Q: The target is a LytR/AlgR family transcriptional regulator from Eubacteriales, possibly just one domain of it.

Its sequence: MKLICREGDVNLTKDNFVYAESELHYVSIWVLENDALQKYSLRITLDGLEKQITVSDIWRIHKSFLVNATYVKAIRRYGVNLTTGNILSVSRAKYNAIQQKYTEYNRKICK

The starting nanobody, numbered sequentially rather than by an antibody scheme: QVQLQESGGGLVQAGGSLRLSCAASGNISSVLHRGWYRQAPGKEREFVAAILGSGRTNYADSVKGRFTISRDNAKNTVYLQMNSLKPEDTAVYYCASITRNYWGQGTQVTVSS

A model of the two together, with the target as the first chain:
Amino acid sequence: MKLICREGDVNLTKDNFVYAESELHYVSIWVLENDALQKYSLRITLDGLEKQITVSDIWRIHKSFLVNATYVKAIRRYGVNLTTGNILSVSRAKYNAIQQKYTEYNRKICK
Amino acid sequence: QVQLQESGGGLVQAGGSLRLSCAASGNISSVLHRGWYRQAPGKEREFVAAILGSGRTNYADSVKGRFTISRDNAKNTVYLQMNSLKPEDTAVYYCASITRNYWGQGTQVTVSS
Repeated sequence: MKLICREGDVNLTKDNFVYAESELHYVSIWVLENDALQKYSLRITLDGLEKQITVSDIWRIHKSFLVNATYVKAIRRYGVNLTTGNILSVSRAKYNAIQQKYTEYNRKICK
Repeated sequence: QVQLQESGGGLVQAGGSLRLSCAASGNISSVLHRGWYRQAPGKEREFVAAILGSGRTNYADSVKGRFTISRDNAKNTVYLQMNSLKPEDTAVYYCASITRNYWGQGTQVTVSS
């Protein structure tokens, strides 16, 4: 999936998409590249991005955050901890549902 | 195609140390970002530590301050230095890509009290 961003073009995949964050007039997409996590900015809504990135493992954890489930290492009451080291806010109303999604996701990858 | 191979597991007394290795062969770029997971009998596999290609590290709360993840790019190897080991650290330890698409076969770590 090719996106034309302020920083340049990016080919977004299931594996390189880590999370997206809503800002005032932009969505920031954080992409895992060879060496580091890189920021790409789009003039789009988070809802609009969520509809474009239609993969089964993308979670809306907050009004301001989308996360790829494969990078989630823990769900805490104060935030979703990522394997990349980031901590993202989770809505109090979404906490129990996201905890259940996490449990089911981990069951799928355990043999 | 890429292969991950763990080594360095074994039996150690509480308070002891072990160093695990995760060597990569084949398409190494697909496993540049790596992590360690562990699974104790009867429990779910849990995150231990990760290291990005940049060198940025991240740890589970239960191992912070005791375990150190590092890399040797010349050998395409990621290490887990485990110090101050506890019986609760007993598990099979797995190396994986950060996307969890590629896994090693696991190495047993047993910590006796």

Where does the nanobody sit?

A: CDR1 and CDR2 meet the target's Glu33 to Asp35 loop, and CDR2 also reaches target Lys73 and Thr83 to Gly85. CDR3 lies against target Asp15, Ala69 to Tyr71 and Ile109, while the framework touches Cys110. All structures and outcomes here are computed, so however plausible, they remain unmeasured.

Q: With the starting design as the reference, what do the binder substitutions serine 54 to arginine and arginine 100 to lysine do?

A: The calculation disfavors them. In the reference, CDR2's Ser54 hydrogen-bonds to target Asp35, and CDR3's Arg100 to the backbone of target Ala69 and Thr70. Lysine offers fewer hydrogen-bond donors than arginine, but the variant has no reliable pose to show which substitution matters.

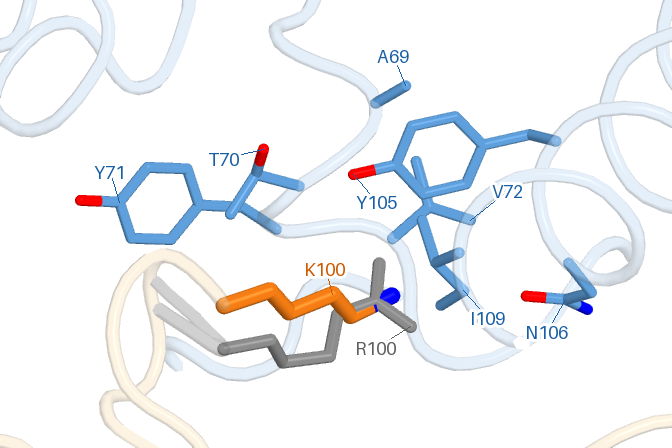
Arginine 100 to lysine near target Ala69, Thr70 and Ile109, with the old side chain gray, the new one orange and target residues blue. Each close-up shows one of several predicted models, with close polar atoms joined by dashes; only those that persist from model to model count as bonds in the text.

Q: What about leucine 32 to glutamine with isoleucine 98 to leucine?

A: This variant is predicted to bind worse. The binder's Leu32, in CDR1, rests against target Asn34, and Ile98, in CDR3, against target Tyr71 and Thr83. One substitution adds polarity and the other moves a branch point; their new contacts are uncertain.

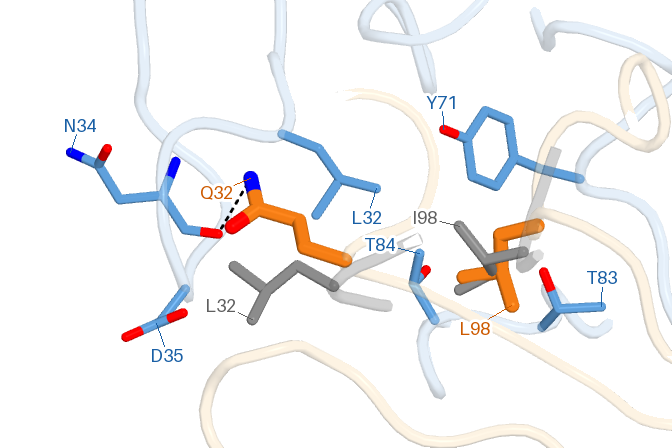
Leucine 32 to glutamine and isoleucine 98 to leucine near target Asn34, Tyr71 and Thr83.

Q: And glycine 53 to arginine with tyrosine 59 to phenylalanine?

A: These CDR2 substitutions are expected to hurt. Gly53 grazes target Asn34 and Asp35, where arginine may lack room. Tyr59 bonds to target Lys73 through its backbone, which phenylalanine shares. With no dependable pose, crowding remains a guess.

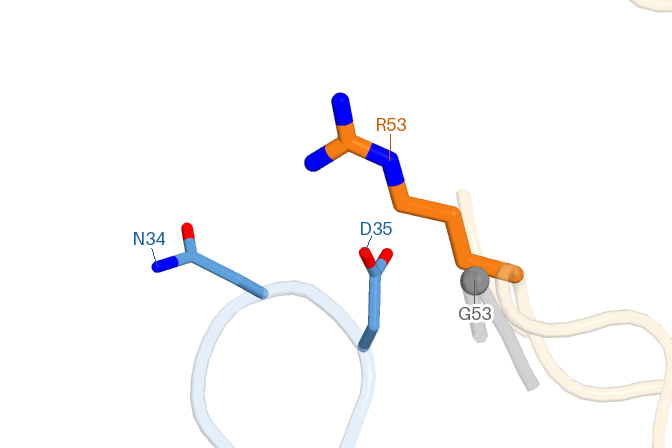
Glycine 53 to arginine beside target Asn34 and Asp35.

Q: How do arginine 56 to lysine and asparagine 58 to valine fare?

A: They are strongly favored by the calculation, and this variant becomes the reference. In CDR2, Arg56 only brushes target Thr84 and Gly85, whereas Lys56 hydrogen-bonds to the Thr84 backbone. Val58 gives up asparagine's hydrogen bonds to target Lys73 and Thr83 but packs against both and Gly85, perhaps suiting their nonpolar portions. Framework Glu44 and Trp103 also gain contact with target Arg107 and Cys110, respectively. The credit belongs to the pair.

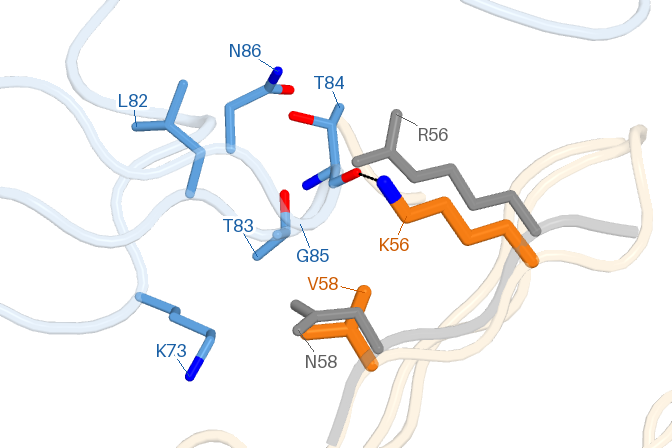
Arginine 56 to lysine and asparagine 58 to valine near target Lys73 and Thr83 to Gly85.

Q: What happens with leucine 32 to phenylalanine and arginine 100 to lysine?

A: Predicted binding is worse. The nanobody sits differently, with Phe32 against target Lys73 and Thr83 instead of Asn34. Lys100 bonds to the backbone of target Lys111, abandoning arginine's hold on Thr70, Asn106 and Ile109. Either substitution could drive the shift.

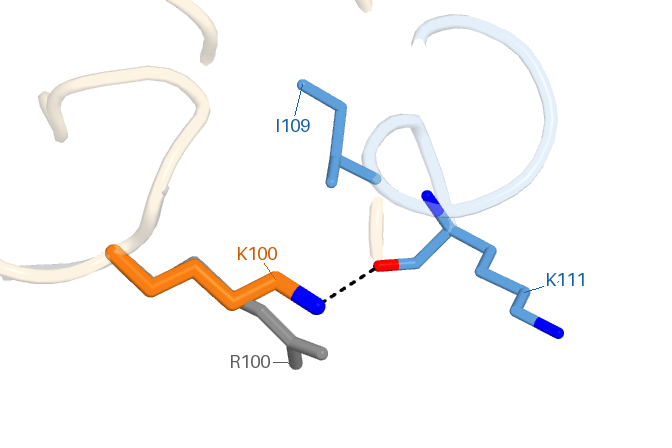
Arginine 100 to lysine near target Ile109 and Lys111, with the reference laid onto the variant's pose.

Q: What of tyrosine 59 to phenylalanine with asparagine 101 to lysine?

A: The calculation is indifferent, so the reference stays. Either ring at 59 only skims target Lys73. In CDR3, Lys101 trades asparagine's hydrogen bond with target Asp15 for a salt bridge, and Arg100 gains a bond to the backbone of target Val72. The cost of pulling charges from water may offset these gains.

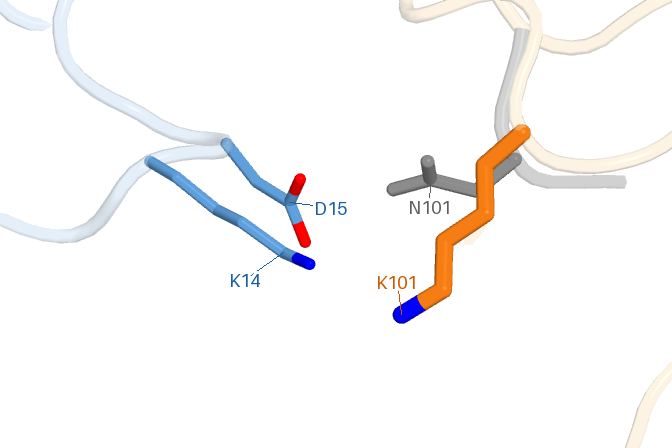
Asparagine 101 to lysine beside target Lys14 and Asp15.

Q: Suppose valine 58 to asparagine comes with isoleucine 98 to leucine?

A: Much worse binding is predicted. The pair alters Val58's packing on target Lys73, Thr83 and Gly85 and Ile98's on Tyr71 and Thr83, and no convincing pose emerges. Both residues branch close to the backbone, a shape that may suit this surface.

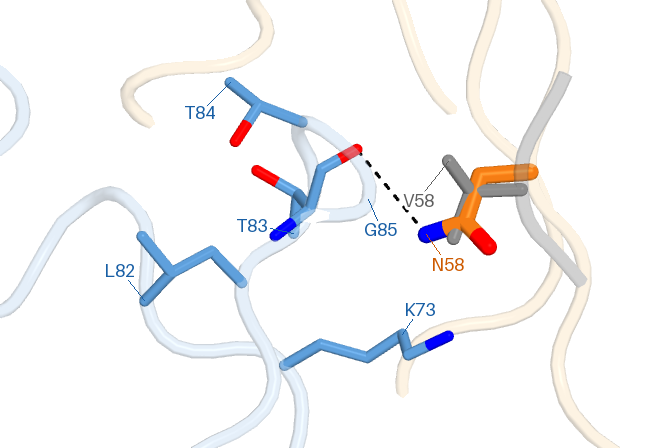
Valine 58 to asparagine near target Lys73, Thr83 and Gly85.

Q: And isoleucine 98 to histidine with threonine 99 to tyrosine?

A: The calculation strongly disfavors this pair. In the reference, Ile98 lies on target Tyr71, while Thr99 touches target Asp15 and bonds through its backbone to Thr70. Two rings may be too bulky for this stretch of CDR3, though the variant cannot be placed reliably.

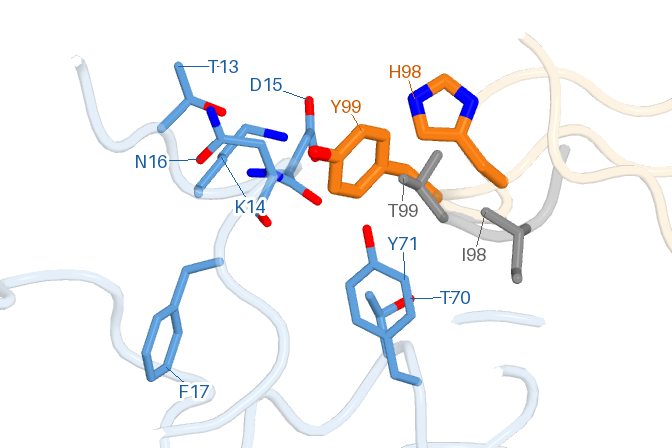
Isoleucine 98 to histidine and threonine 99 to tyrosine near target Asp15, Thr70 and Tyr71, with the variant laid onto the reference pose.

Q: What does threonine 99 to glycine do alone?

A: It is expected to hurt. The pose changes, and the Asp15 packing and Thr70 bond give way to faint contact with target Thr70, Tyr105 and Ile109. Glycine could make the same backbone bond, so the side chain probably helps hold the loop in place.

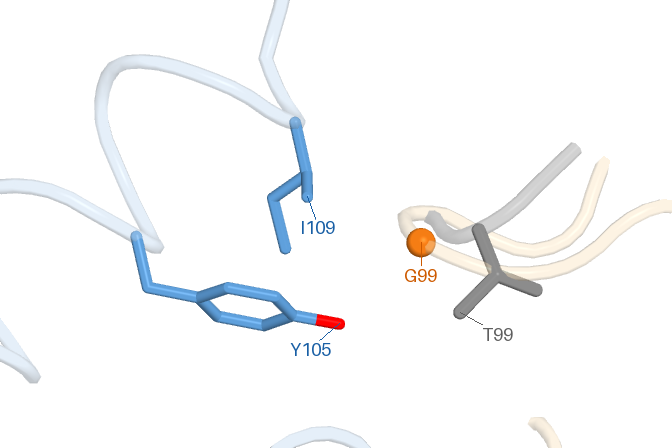
Threonine 99 to glycine near target Tyr105 and Ile109, with the reference laid onto the variant's pose.

Q: How about glycine 53 to lysine with asparagine 101 to aspartate?

A: The variant is predicted to bind far worse. Lysine adds bulk beside target Asn34 and Asp35, and aspartate puts a negative charge where Asn101 bonds to target Asp15. Crowding and repulsion are both plausible, but the pose is too uncertain to tell.

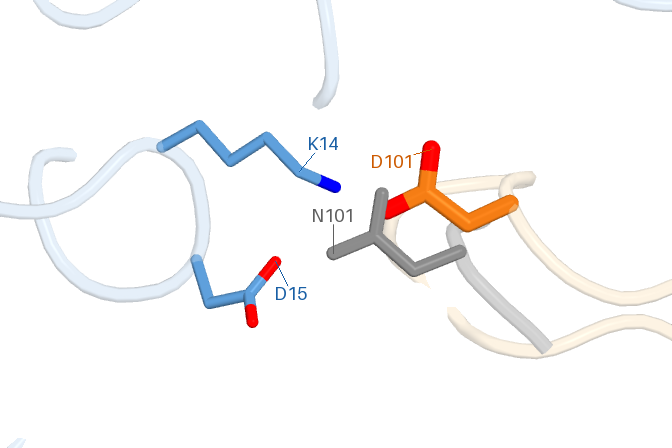
Asparagine 101 to aspartate beside target Lys14 and Asp15.

Q: What follows from lysine 56 to arginine with asparagine 101 to threonine?

A: The pair is disfavored by the calculation. Arg56 loses lysine's bond to the backbone of target Thr84, and Thr101 loses the bond to target Asp15, merely brushing it and Lys14. Framework Glu44 also parts from target Arg107. Any of these losses could contribute.

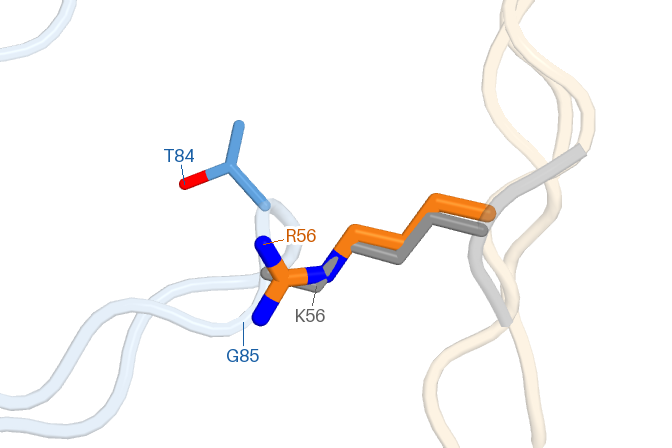
Lysine 56 to arginine beside target Thr84 and Gly85.

Q: And glycine 53 to leucine with serine 54 to threonine?

A: These are expected to hurt badly. Both add bulk where Ser54 pairs backbone to backbone with target Asp35, and the model finds no trustworthy pose. Every replacement of Gly53 so far accompanies a loss, suggesting tight space, although none comes alone.

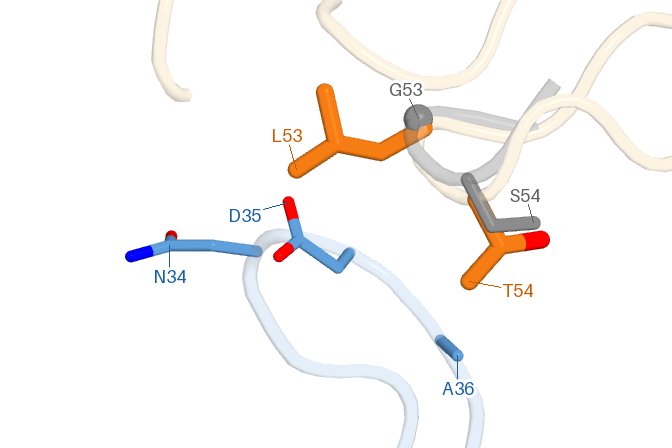
Glycine 53 to leucine and serine 54 to threonine near target Asn34 to Ala36, with the variant laid onto the reference pose.

Q: What about serine 54 to arginine with isoleucine 98 to proline?

A: Predicted binding is far worse. Arginine might disturb the backbone pairing with target Asp35, despite the attractive charge. Proline constrains CDR3 and removes isoleucine's reach toward target Tyr71 and Thr83. The new contacts cannot be established.

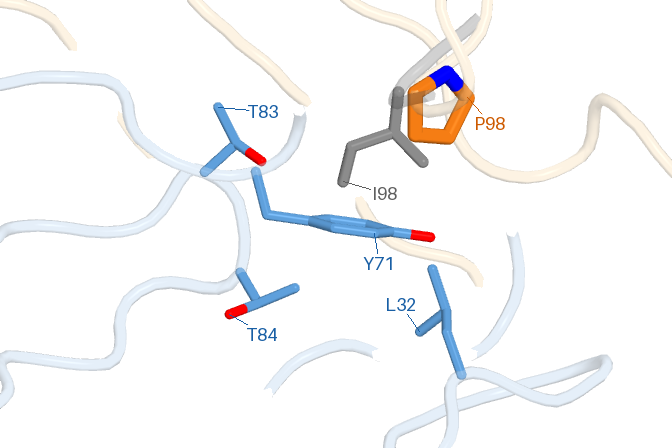
Isoleucine 98 to proline near target Tyr71 and Thr83, with the variant laid onto the reference pose.

Q: How does serine 54 to asparagine do with asparagine 101 to threonine?

A: The pair is expected to help, and both substitutions enter the reference. Asn54 keeps the backbone pairing with target Asp35, adding packing and another hydrogen bond to its backbone. Thr101 again gives up the bond to target Asp15, so that bond seems dispensable. This points to Asn54 here, and to Arg56 in the earlier Thr101 variant, without isolating either.

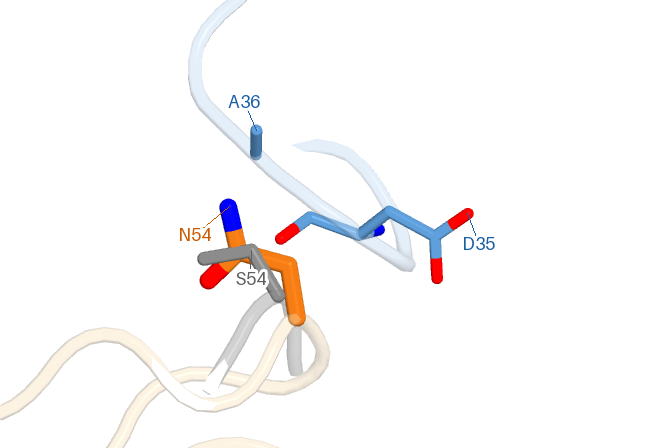
Serine 54 to asparagine beside target Asp35 and Ala36.

Q: And leucine 32 to asparagine alone?

A: It is predicted to bind better and is carried forward. Where leucine simply rests on target Asn34, asparagine hydrogen-bonds to its backbone. The binder's neighboring His33 also gains a bond to that backbone and contact with target Asp35. A short amide seems to suit this polar loop; the longer glutamine appears only alongside Leu98, so its own effect is unclear.

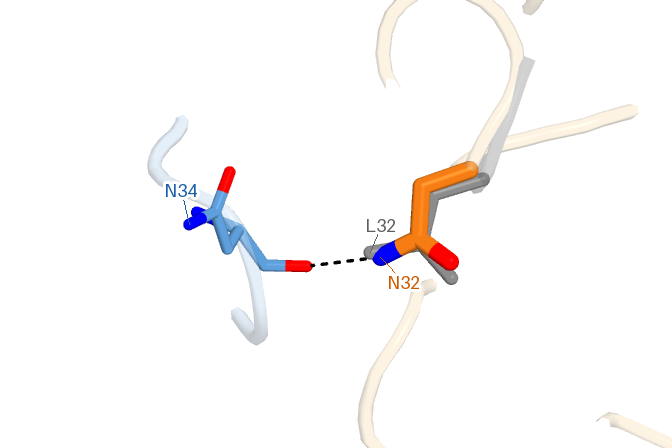
Leucine 32 to asparagine beside target Asn34.

Q: What does threonine 99 to valine do?

A: It is neutral in the calculation, and the reference keeps threonine. Valine preserves the Asp15 contact and backbone bond to target Thr70, while also packing on Thr70 and Tyr71. Taken with glycine's result, this suggests the compact, branched shape matters more than the hydroxyl.

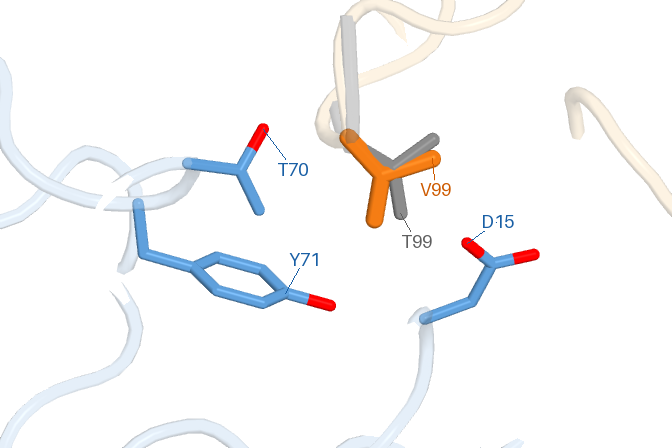
Threonine 99 to valine near target Asp15, Thr70 and Tyr71.

Q: What about asparagine 32 to serine with histidine 33 to methionine?

A: They are heavily disfavored by the calculation. Ser32 bonds to target Asp35 instead of the Asn34 backbone. Met33 still packs on target Leu32 and Asp35 but lacks histidine's bonds to the Glu33 and Asn34 backbone. Asn54 also loses its hold on target Asp35, and Val58 on Thr83, suggesting that CDR1's bonds help seat CDR2.

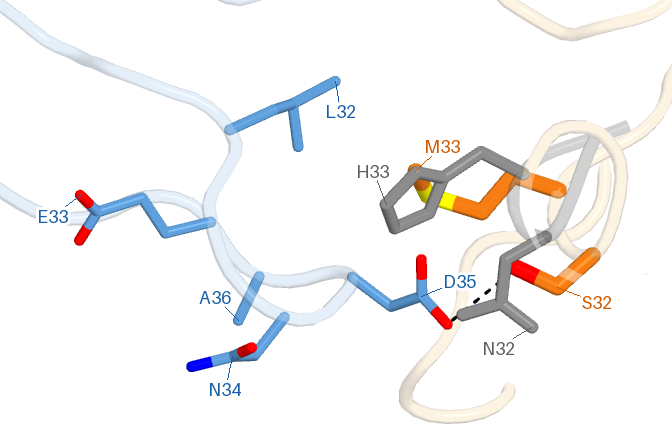
Asparagine 32 to serine and histidine 33 to methionine along target Leu32 to Ala36.

Q: Which design is best overall?

A: The one carrying Asn32, Asn54, Lys56, Val58 and Thr101. It has a confidently modelled interface and is predicted to bind far better than the start.

Its sequence: QVQLQESGGGLVQAGGSLRLSCAASGNISSVNHRGWYRQAPGKEREFVAAILGNGKTVYADSVKGRFTISRDNAKNTVYLQMNSLKPEDTAVYYCASITRTYWGQGTQVTVSS

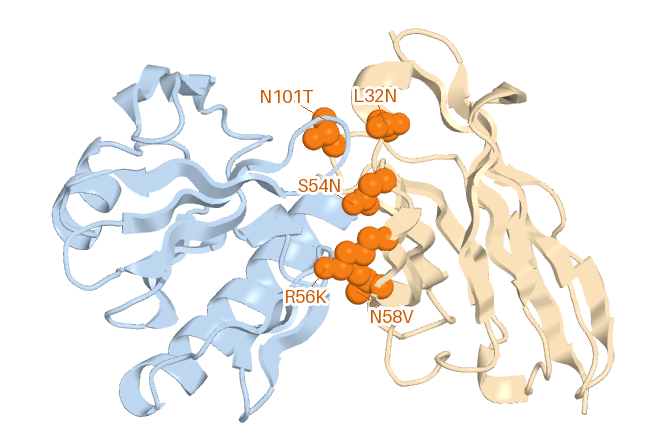
The whole final complex, with the target pale blue, the binder pale orange and side chains that differ from the start as orange spheres.

Q: What does this target want from a binder?

A: Along the target's Glu33 to Asp35 loop, the predictions favor modest polar residues that bond to backbone: Asn32, His33 and Asn54, with glycine at 53. At target Lys73 and Thr83 to Gly85, they favor Val58 for packing and Lys56 for a bond to the backbone, beside framework Phe47. In CDR3, they favor Ile98 on target Tyr71, threonine or valine at 99, and Arg100 reaching target Ala69, Thr70 and Asn106. Framework Glu44 pairs with target Arg107, while Arg45 and Trp103 cover Cys110. Position 101 appears more permissive.

The predictions argue against glycine at 99. Less certainly, since these substitutions come in pairs, they discourage bulk at 53, arginine at 54 or 56, replacing His33, Ile98 or Arg100, and a negative charge facing target Asp15.